User: What chemical problem does this site on an SHSP domain-containing protein from fabids pose for a nanobody?

Model: The site is mostly beta strand, with hydrophobic side chains interspersed among polar and charged ones. A binder has to cover the greasy parts while finding partners for the polar groups it buries. All structures and effects on binding here are a model's predictions, plausible guesses rather than measurements.

User: Here are the sequences, each numbered sequentially rather than by an antibody scheme.

Target: MELGWWESAAGNVGPIVGAMDIGESDDAYLFRVSLLGVSRDEKDFSCDIDPDGTVFIKGVTTTGENTVCKHSQIFRMQTRNLCPPGHFSITFQLPGPVDHQQFKGNFGIDGMLEGIVKKRLS

Starting nanobody: QVQLVESGGGLVQAGGSLRLSCAASGSLFDIDLMGWYRQAPGKQREVVATSNRDGLNLYADSVKGRFTISRDNDKNTVDLQMNNLKPEDTADYYCRAFVEDDDDDIESYWGQGTQVTVSS

Computed backbone of the complex, before any changes:
């Protein structure tokens, strides 16, 4: 019997970066986006919503490096199952127009971006 | 710049099917979101279906289960398969694409539209 530490470290829990769910109530839209490994520094992340309901997410991933320097050591990564490092953008369209002034967003330490935005009545 | 050309519209009987296609051409930068929108006479333009770069496909409730959006990134096309068409689906259908330029600005482009008429 042989256990592959590298393969079991890959895991099957949780979605990859950028996976999302969208929900709808009578007067609002909710979206949740998996952004694990994404910098939460305000200069590196933005989430904007246009009145037509288009959502623009931009950020920087800090995972997937070939080497990591930590505690004065150089680690050569044996697996790279996390999102590659670099800039990214995610754009998606909510089902209808919104009141972008009534948008509440939170990007928490758990790596989840959650947005709630009121619909614009036509 | 980017140009979008729709095709596949026409007249069809209720219960029938049509396939719309949209081809993007020109300076083909990083195309992110593509989608289909429609406008019936006297109504506001509404989203029908969208597909983003990462494969997230979203549908209006009125078309779920009947319409299927698909995307070919090699050809820069987005198609809308419309099955079990209803007279309420009668509208001008428009393709839209969001494109990120060199300055990280996202611009959207619209096609000219293709008419779909569903007769009873």
């Amino acid at each position: 019997m042989e256990l592959g530490w590298w393969e079991s470290a890959a895991g099957n829990v949780g979605p990859i970066v950028g996976a999302m769910d969208i929900g709808e109530s009578d007067d609002a839209y909710l979206f949740r986006v998996s952004l694990l490994g994404v910098s939460r520094d305000e200069k590196d992340f933005s989430c904007d919503i246009d009145p037509d309901g288009t959502v623009f997410i931009k950020g920087v991933t800090t995972t997937g490096e070939n080497t990591v320097c930590k505690h004065s050591q150089i680690f050569r990564m044996q697996t790279r199952n996390l999102c590659p490092p670099g800039h990214f953008s995610i754009t998606f369209q909510l089902p209808g127009p919104v009141d972008h002034q009534q948008f509440k967003g939170n990007f928490g330490i758990d790596g989840m971006l959650e947005g709630i935005v009121k619909k614009r009545l036509s | 710049q980017v140009q979008l050309v729709e095709s596949g519209g026409g007249l069809v009987q209720a219960g029938g099917s049509l396939r719309l296609s949209c081809a993007a051409s020109g300076s083909l930068f990083d195309i992110d979101l593509m989608g289909w929108y429609r406008q019936a006479p006297g109504k506001q333009r509404e989203v029908v279906a969208t597909s983003n770069r990462d494969g997230l496909n979203l549908y209006a409730d009125s078309v779920k289960g009947r319409f299927t959006i698909s995307r070919d990134n090699d050809k820069n096309t987005v198609d809308l398969q419309m099955n079990n068409l209803k007279p309420e689906d009668t509208a001008d259908y428009y393709c839209r694409a969001f494109v990120e330029d060199d300055d990280d600005d996202i611009e959207s482009y619209w096609g000219q539209g293709t008419q779909v008429t569903v007769s009873s």

What happens in a trial of tyrosine in place of the binder's Phe98?

Model: Predicted binding is essentially unchanged. Phe98, in CDR3, rests against the target's Thr54 and Phe56. Tyrosine keeps that contact and adds hydrogen bonds to the target's Asp52 and Thr54, which may only repay the cost of taking its hydroxyl out of water. The starting design remains the current lead.

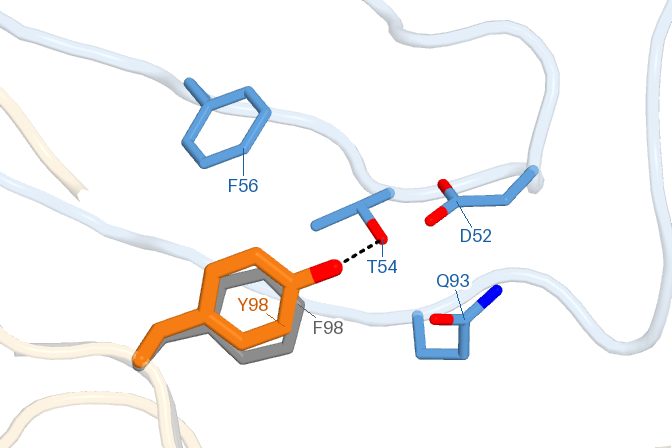
Tyrosine in place of Phe98 near the target's Asp52, Thr54 and Phe56, with the old side chain gray, the new one orange and target residues blue. The close-ups each come from a single predicted structure, whose polar contacts are dashed; some don't hold up in repeat predictions, and the text doesn't count them.

User: What about serine in place of Thr50, in the binder's CDR2?

Model: The swap is computed to be neutral and is not kept. Both residues lie against the target's Gln93, so threonine's methyl group seems dispensable. The binder's Leu56 also gains contact with the target's Phe92, without evident benefit.

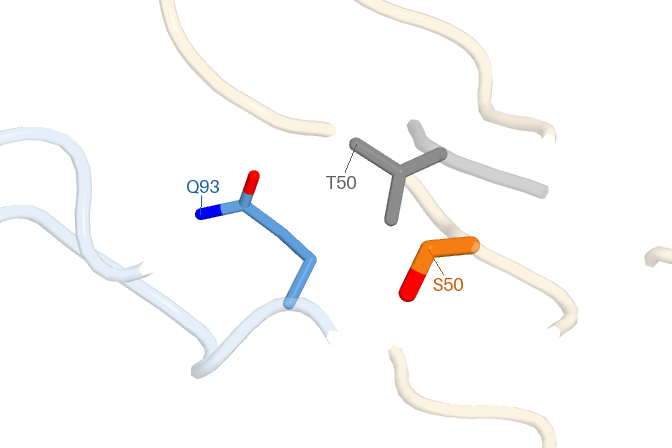
Serine in place of Thr50 beside the target's Gln93.

User: Suppose the binder takes tyrosine in place of Asp32, histidine in place of Asp54, glutamine in place of Phe98 and tryptophan in place of Ile106.

Model: That combination underperforms in silico and is dropped. Originally, Asp32 in CDR1 hydrogen bonds to the target's Thr91, Asp54 in CDR2 grazes Ile90, and Phe98 and Ile106 in CDR3 cover the target's Phe56. Disturbing that cover could be costly, but the variant cannot be placed reliably, and no single swap can be blamed.

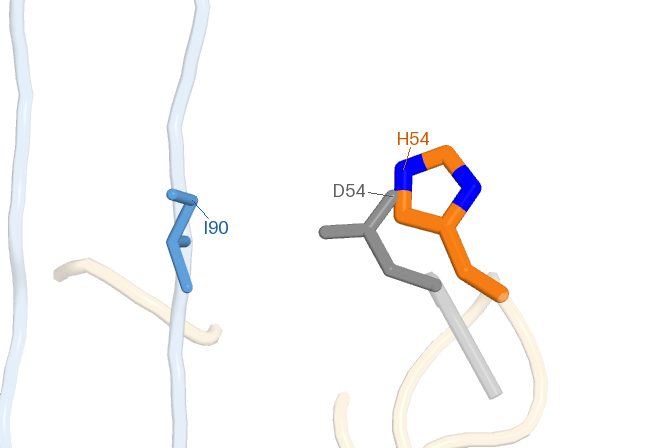
Histidine in place of Asp54 near the target's Ile90, overlaid on the earlier pose.

User: And glycine in place of Asp32, alanine in place of Leu33, threonine in place of Arg53 and glutamate in place of Asp54?

Model: Predicted binding is weaker, so the current lead stands. The binder's Asp32 and Arg53 normally hydrogen bond to the target's Thr91 and Ser89, while its Leu33 leans on Thr91 and Phe92. Shorter side chains may lose hold of that strand, though the variant's position is too uncertain to tell.

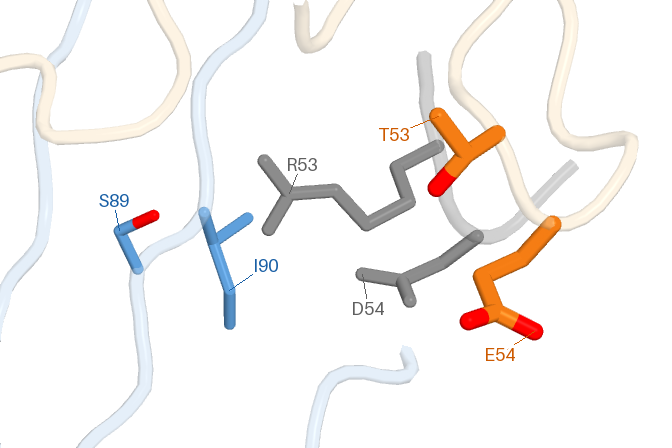
Glutamate in place of Asp54 and threonine in place of Arg53 near the target's Ser89 and Ile90, overlaid on the earlier pose.

User: How does methionine in place of the binder's Leu33 fare alone?

Model: It performs about equally in silico and is not adopted. Methionine retains leucine's contacts with the target's Thr91 and Phe92 and extends to Gln93. Either hydrophobic side chain appears to fill this space adequately.

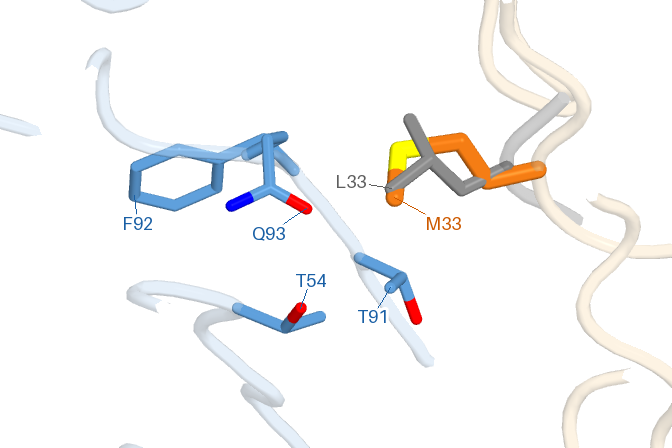
Methionine in place of Leu33 by the target's Thr91, Phe92 and Gln93.

User: What about valine in place of Leu58, in the binder's CDR2?

Model: This swap is expected to enhance affinity and gives a new current lead. Leucine touches the target's Ile22, whereas valine settles against Leu94 and Pro95, and the binder's Leu56 picks up the target's Phe92. The shorter, branched side chain probably fits this hydrophobic loop more snugly.

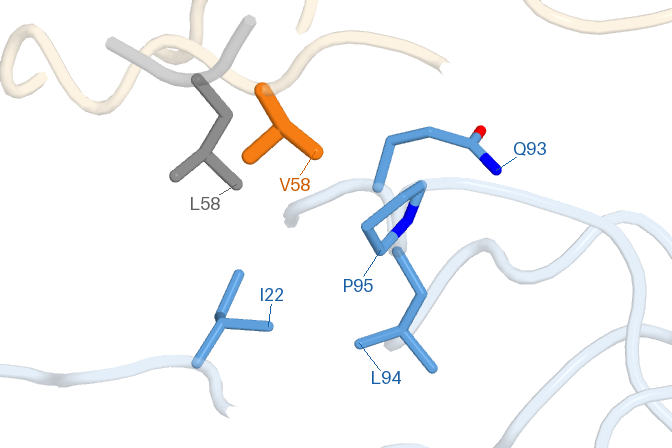
Valine in place of Leu58 among the target's Ile22, Leu94 and Pro95.

User: And next door, methionine in place of Tyr59?

Model: It is computed to be unfavorable and is discarded. The binder's Tyr59 only brushes the target's Pro95, so contacts do not explain why the variant lacks a dependable binding position. The ring might support the nanobody's own structure.

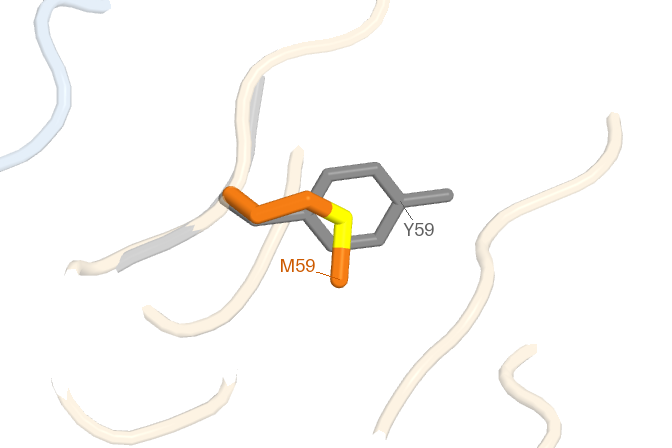
Methionine in place of Tyr59, with no target residue close enough to draw.

User: What if the binder has threonine in place of Asn52, histidine in place of Val58, tyrosine in place of Arg96 and tryptophan in place of Asp104?

Model: Predicted binding is far weaker, and the set is rejected. In the current lead, the binder's Asn52 hydrogen bonds to the target's Thr91 backbone, and Val58 meets Leu94 and Pro95. From CDR3, Arg96 forms a salt bridge with the target's Asp52, and the Asp104 backbone bonds to Lys58. Tyrosine cannot supply that bridge, but with no trustworthy complex, the causes cannot be separated.

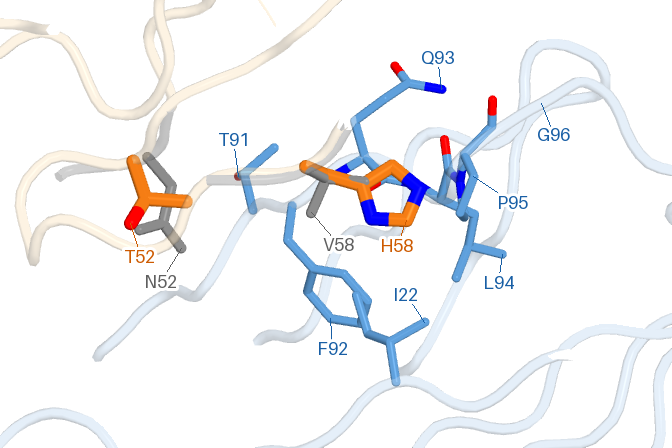
Histidine in place of Val58 and threonine in place of Asn52 along the target's Thr91 to Gly96, overlaid on the earlier pose.

User: How about leucine in place of the binder's Ile106?

Model: The swap is expected to reduce affinity sharply and is not kept. Isoleucine sits against the target's Phe56, while the leucine variant finds no convincing placement. As the two are isomers, shape is the likely issue: branching next to the backbone may fit the ring or steady CDR3.

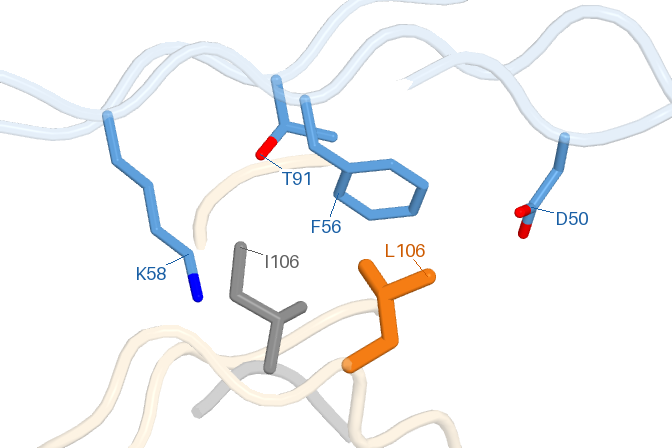
Leucine in place of Ile106 near the target's Phe56 and Lys58, overlaid on the earlier pose.

User: What does glutamine in place of the binder's Asp54 do?

Model: It outperforms the current lead in silico and replaces it. Aspartate just skims the target's Val17, but glutamine lies against Met20 and Ile90. A longer, uncharged side chain is plausibly easier to bury on that hydrophobic surface.

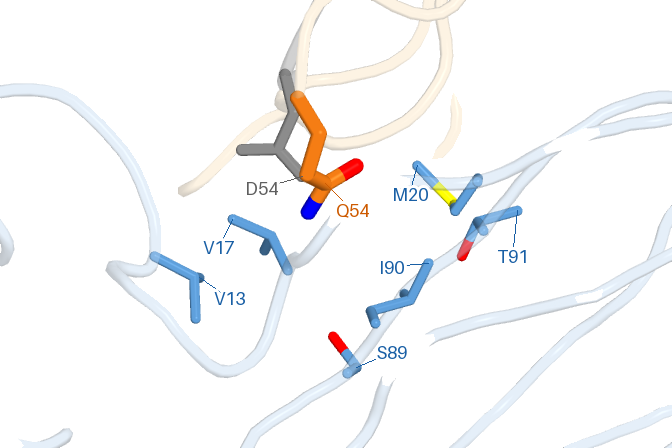
Glutamine in place of Asp54 near the target's Val17, Met20 and Ile90.

User: Now consider leucine in place of Asp32, lysine in place of Arg53, histidine in place of Phe98 and arginine in place of Asp104.

Model: Together these are computed to be favorable, and all enter the current lead. The binder's Leu32 trades aspartate's hydrogen bonds to the target's Thr91 for close contact with Ser89 and Thr91. Lys53 loses arginine's faint touch on Ser89, and His98 covers the target's Thr54, Phe56 and Thr91 as phenylalanine does. Arg104 preserves the backbone bond to the target's Lys58 and adds contact with His87, while the binder's Asn52 now meets Phe92. Broader packing may explain the gain, but no swap can be credited individually.

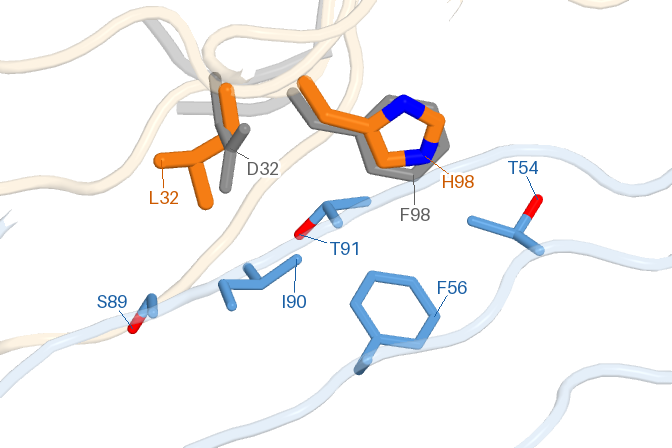
Histidine in place of Phe98 and leucine in place of Asp32 near the target's Thr54, Phe56, Ser89 and Thr91.

User: What about glutamate in place of Leu33, alanine in place of Thr50, aspartate in place of Asn52 and isoleucine in place of Arg96?

Model: This variant underperforms badly in silico and is set aside. It puts negative charges where the binder's Leu33 and Asn52 meet the target's Thr91 and Phe92, trims the side chain facing Gln93, and removes the salt bridge partner of the target's Asp52. Any of these could hurt, and no reliable complex emerges to distinguish them.

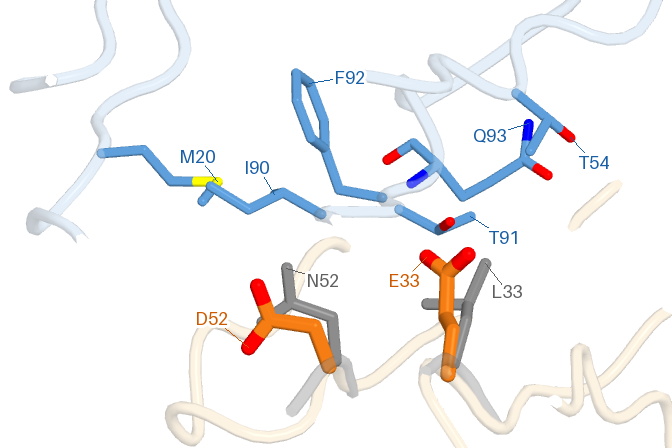
Glutamate in place of Leu33 and aspartate in place of Asn52 near the target's Thr91 and Phe92, overlaid on the earlier pose.

User: And tyrosine in place of the binder's Arg104?

Model: Expected affinity stays about level, so arginine remains. Both residues touch the target's His87 and bond to Lys58 through the backbone, suggesting that positive charge is unnecessary here. A new hydrogen bond from the binder's Glu100 to His87 brings no clear gain.

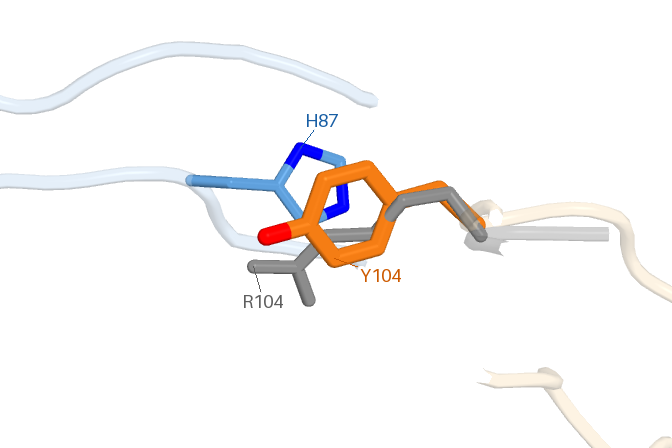
Tyrosine in place of Arg104 beside the target's His87.

User: How does a trial of tryptophan in place of Leu32, asparagine in place of Tyr59, aspartate in place of Glu100 and valine in place of Ile106 go?

Model: The group is computed to be strongly unfavorable and is dropped. Tryptophan may crowd the binder's Leu32 site by the target's Ser89 and Thr91, aspartate may fall short of Glu100's hydrogen bond to Ser89, and valine may cover less of Phe56 and Lys58. The Tyr59 ring near the target's Pro95 also goes. These remain guesses, since the variant has no credible placement.

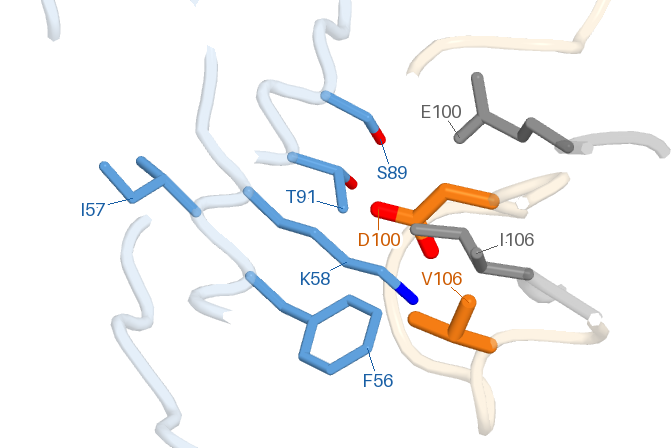
Valine in place of Ile106 and aspartate in place of Glu100 near the target's Phe56, Lys58 and Ser89, overlaid on the earlier pose.

User: What about lysine in place of Asp105, in the binder's CDR3?

Model: Predicted binding is stronger, and this becomes the current lead. Neither residue touches the target consistently, so contacts offer no explanation. Reversing a charge in this acidic loop might ease repulsion within it.

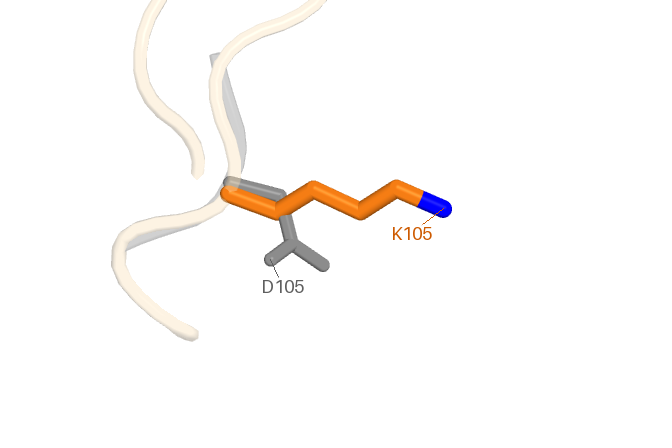
Lysine in place of Asp105, with no target residue close enough to draw.

User: And phenylalanine in place of the binder's Asn52?

Model: It is expected to reduce affinity greatly and is rejected. Asparagine hydrogen bonds to the target's Thr91 backbone and nestles against Phe92. Phenylalanine cannot make that bond and is much bulkier, either of which could explain why the model no longer settles on a complex.

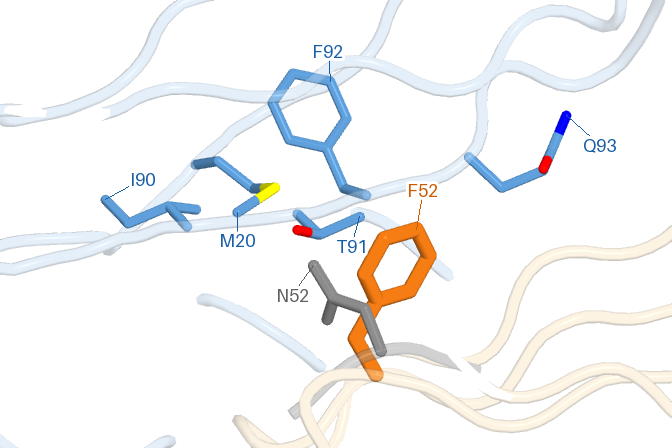
Phenylalanine in place of Asn52 near the target's Thr91 and Phe92.

User: What does histidine in place of the binder's Glu107 do?

Model: It makes little difference in silico and is not carried forward. Neither side chain holds a contact with the target, and evidently not every acid removed from CDR3 helps.

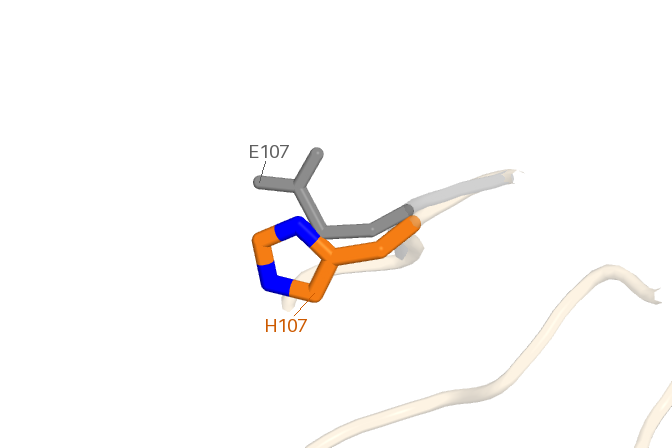
Histidine in place of Glu107, with no target residue close enough to draw.

User: And proline in place of the binder's Asp102?

Model: Predicted binding is much the same, so the current lead stays. This CDR3 position makes no lasting target contact either way, and the loop seems to tolerate proline's rigidity.

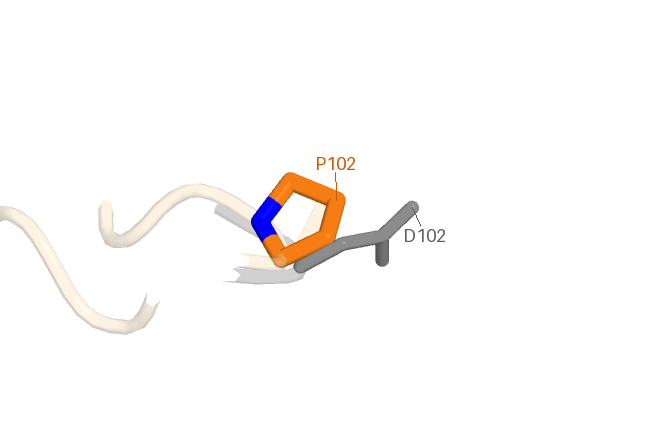
Proline in place of Asp102, with no target residue close enough to draw.

User: Which design is best overall?

Model: The one carrying Leu32, Lys53, Gln54, Val58, His98, Arg104 and Lys105. It far outperforms the start in silico, with a confidently modelled interface.

Final nanobody: QVQLVESGGGLVQAGGSLRLSCAASGSLFDILLMGWYRQAPGKQREVVATSNKQGLNVYADSVKGRFTISRDNDKNTVDLQMNNLKPEDTADYYCRAHVEDDDRKIESYWGQGTQVTVSS

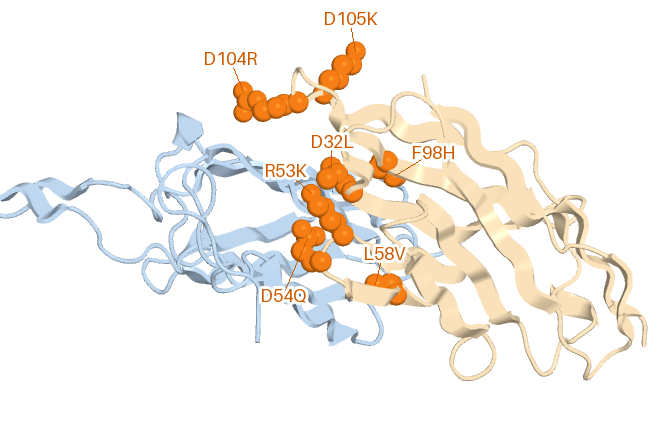
The final complex, with the target pale blue, the binder pale orange and side chains that differ from the start as orange spheres.

User: So what does this target want from a binder?

Model: The predictions favor close coverage of the target's Ser89 to Pro95. The binder supplies aliphatic side chains at 32 and 33, a small hydroxyl-bearing residue at 50, asparagine at 52 to bond to the backbone, and compact valine at 58. Its framework Tyr37 and Val47 also meet the target's Gln93, though neither is varied. Over the target's Met20, they favor uncharged glutamine at binder position 54, alongside Leu56.

Around the target's Phe56, the modelled preference is a ring at binder position 98 and isoleucine at 106. The binder's Arg96 and Glu100 provide polar links to the target's Asp52 and Ser89, although neither is tested alone. Binder position 104 accepts arginine or tyrosine, and lysine is favored at 105 for unclear reasons.

The swaps to avoid, according to the predictions, are phenylalanine at 52, leucine at 106 and methionine at 59. Additional hydrogen bonds alone promise little here, while the single swaps that help at the computed interface fit side chains onto the target's hydrophobic patches.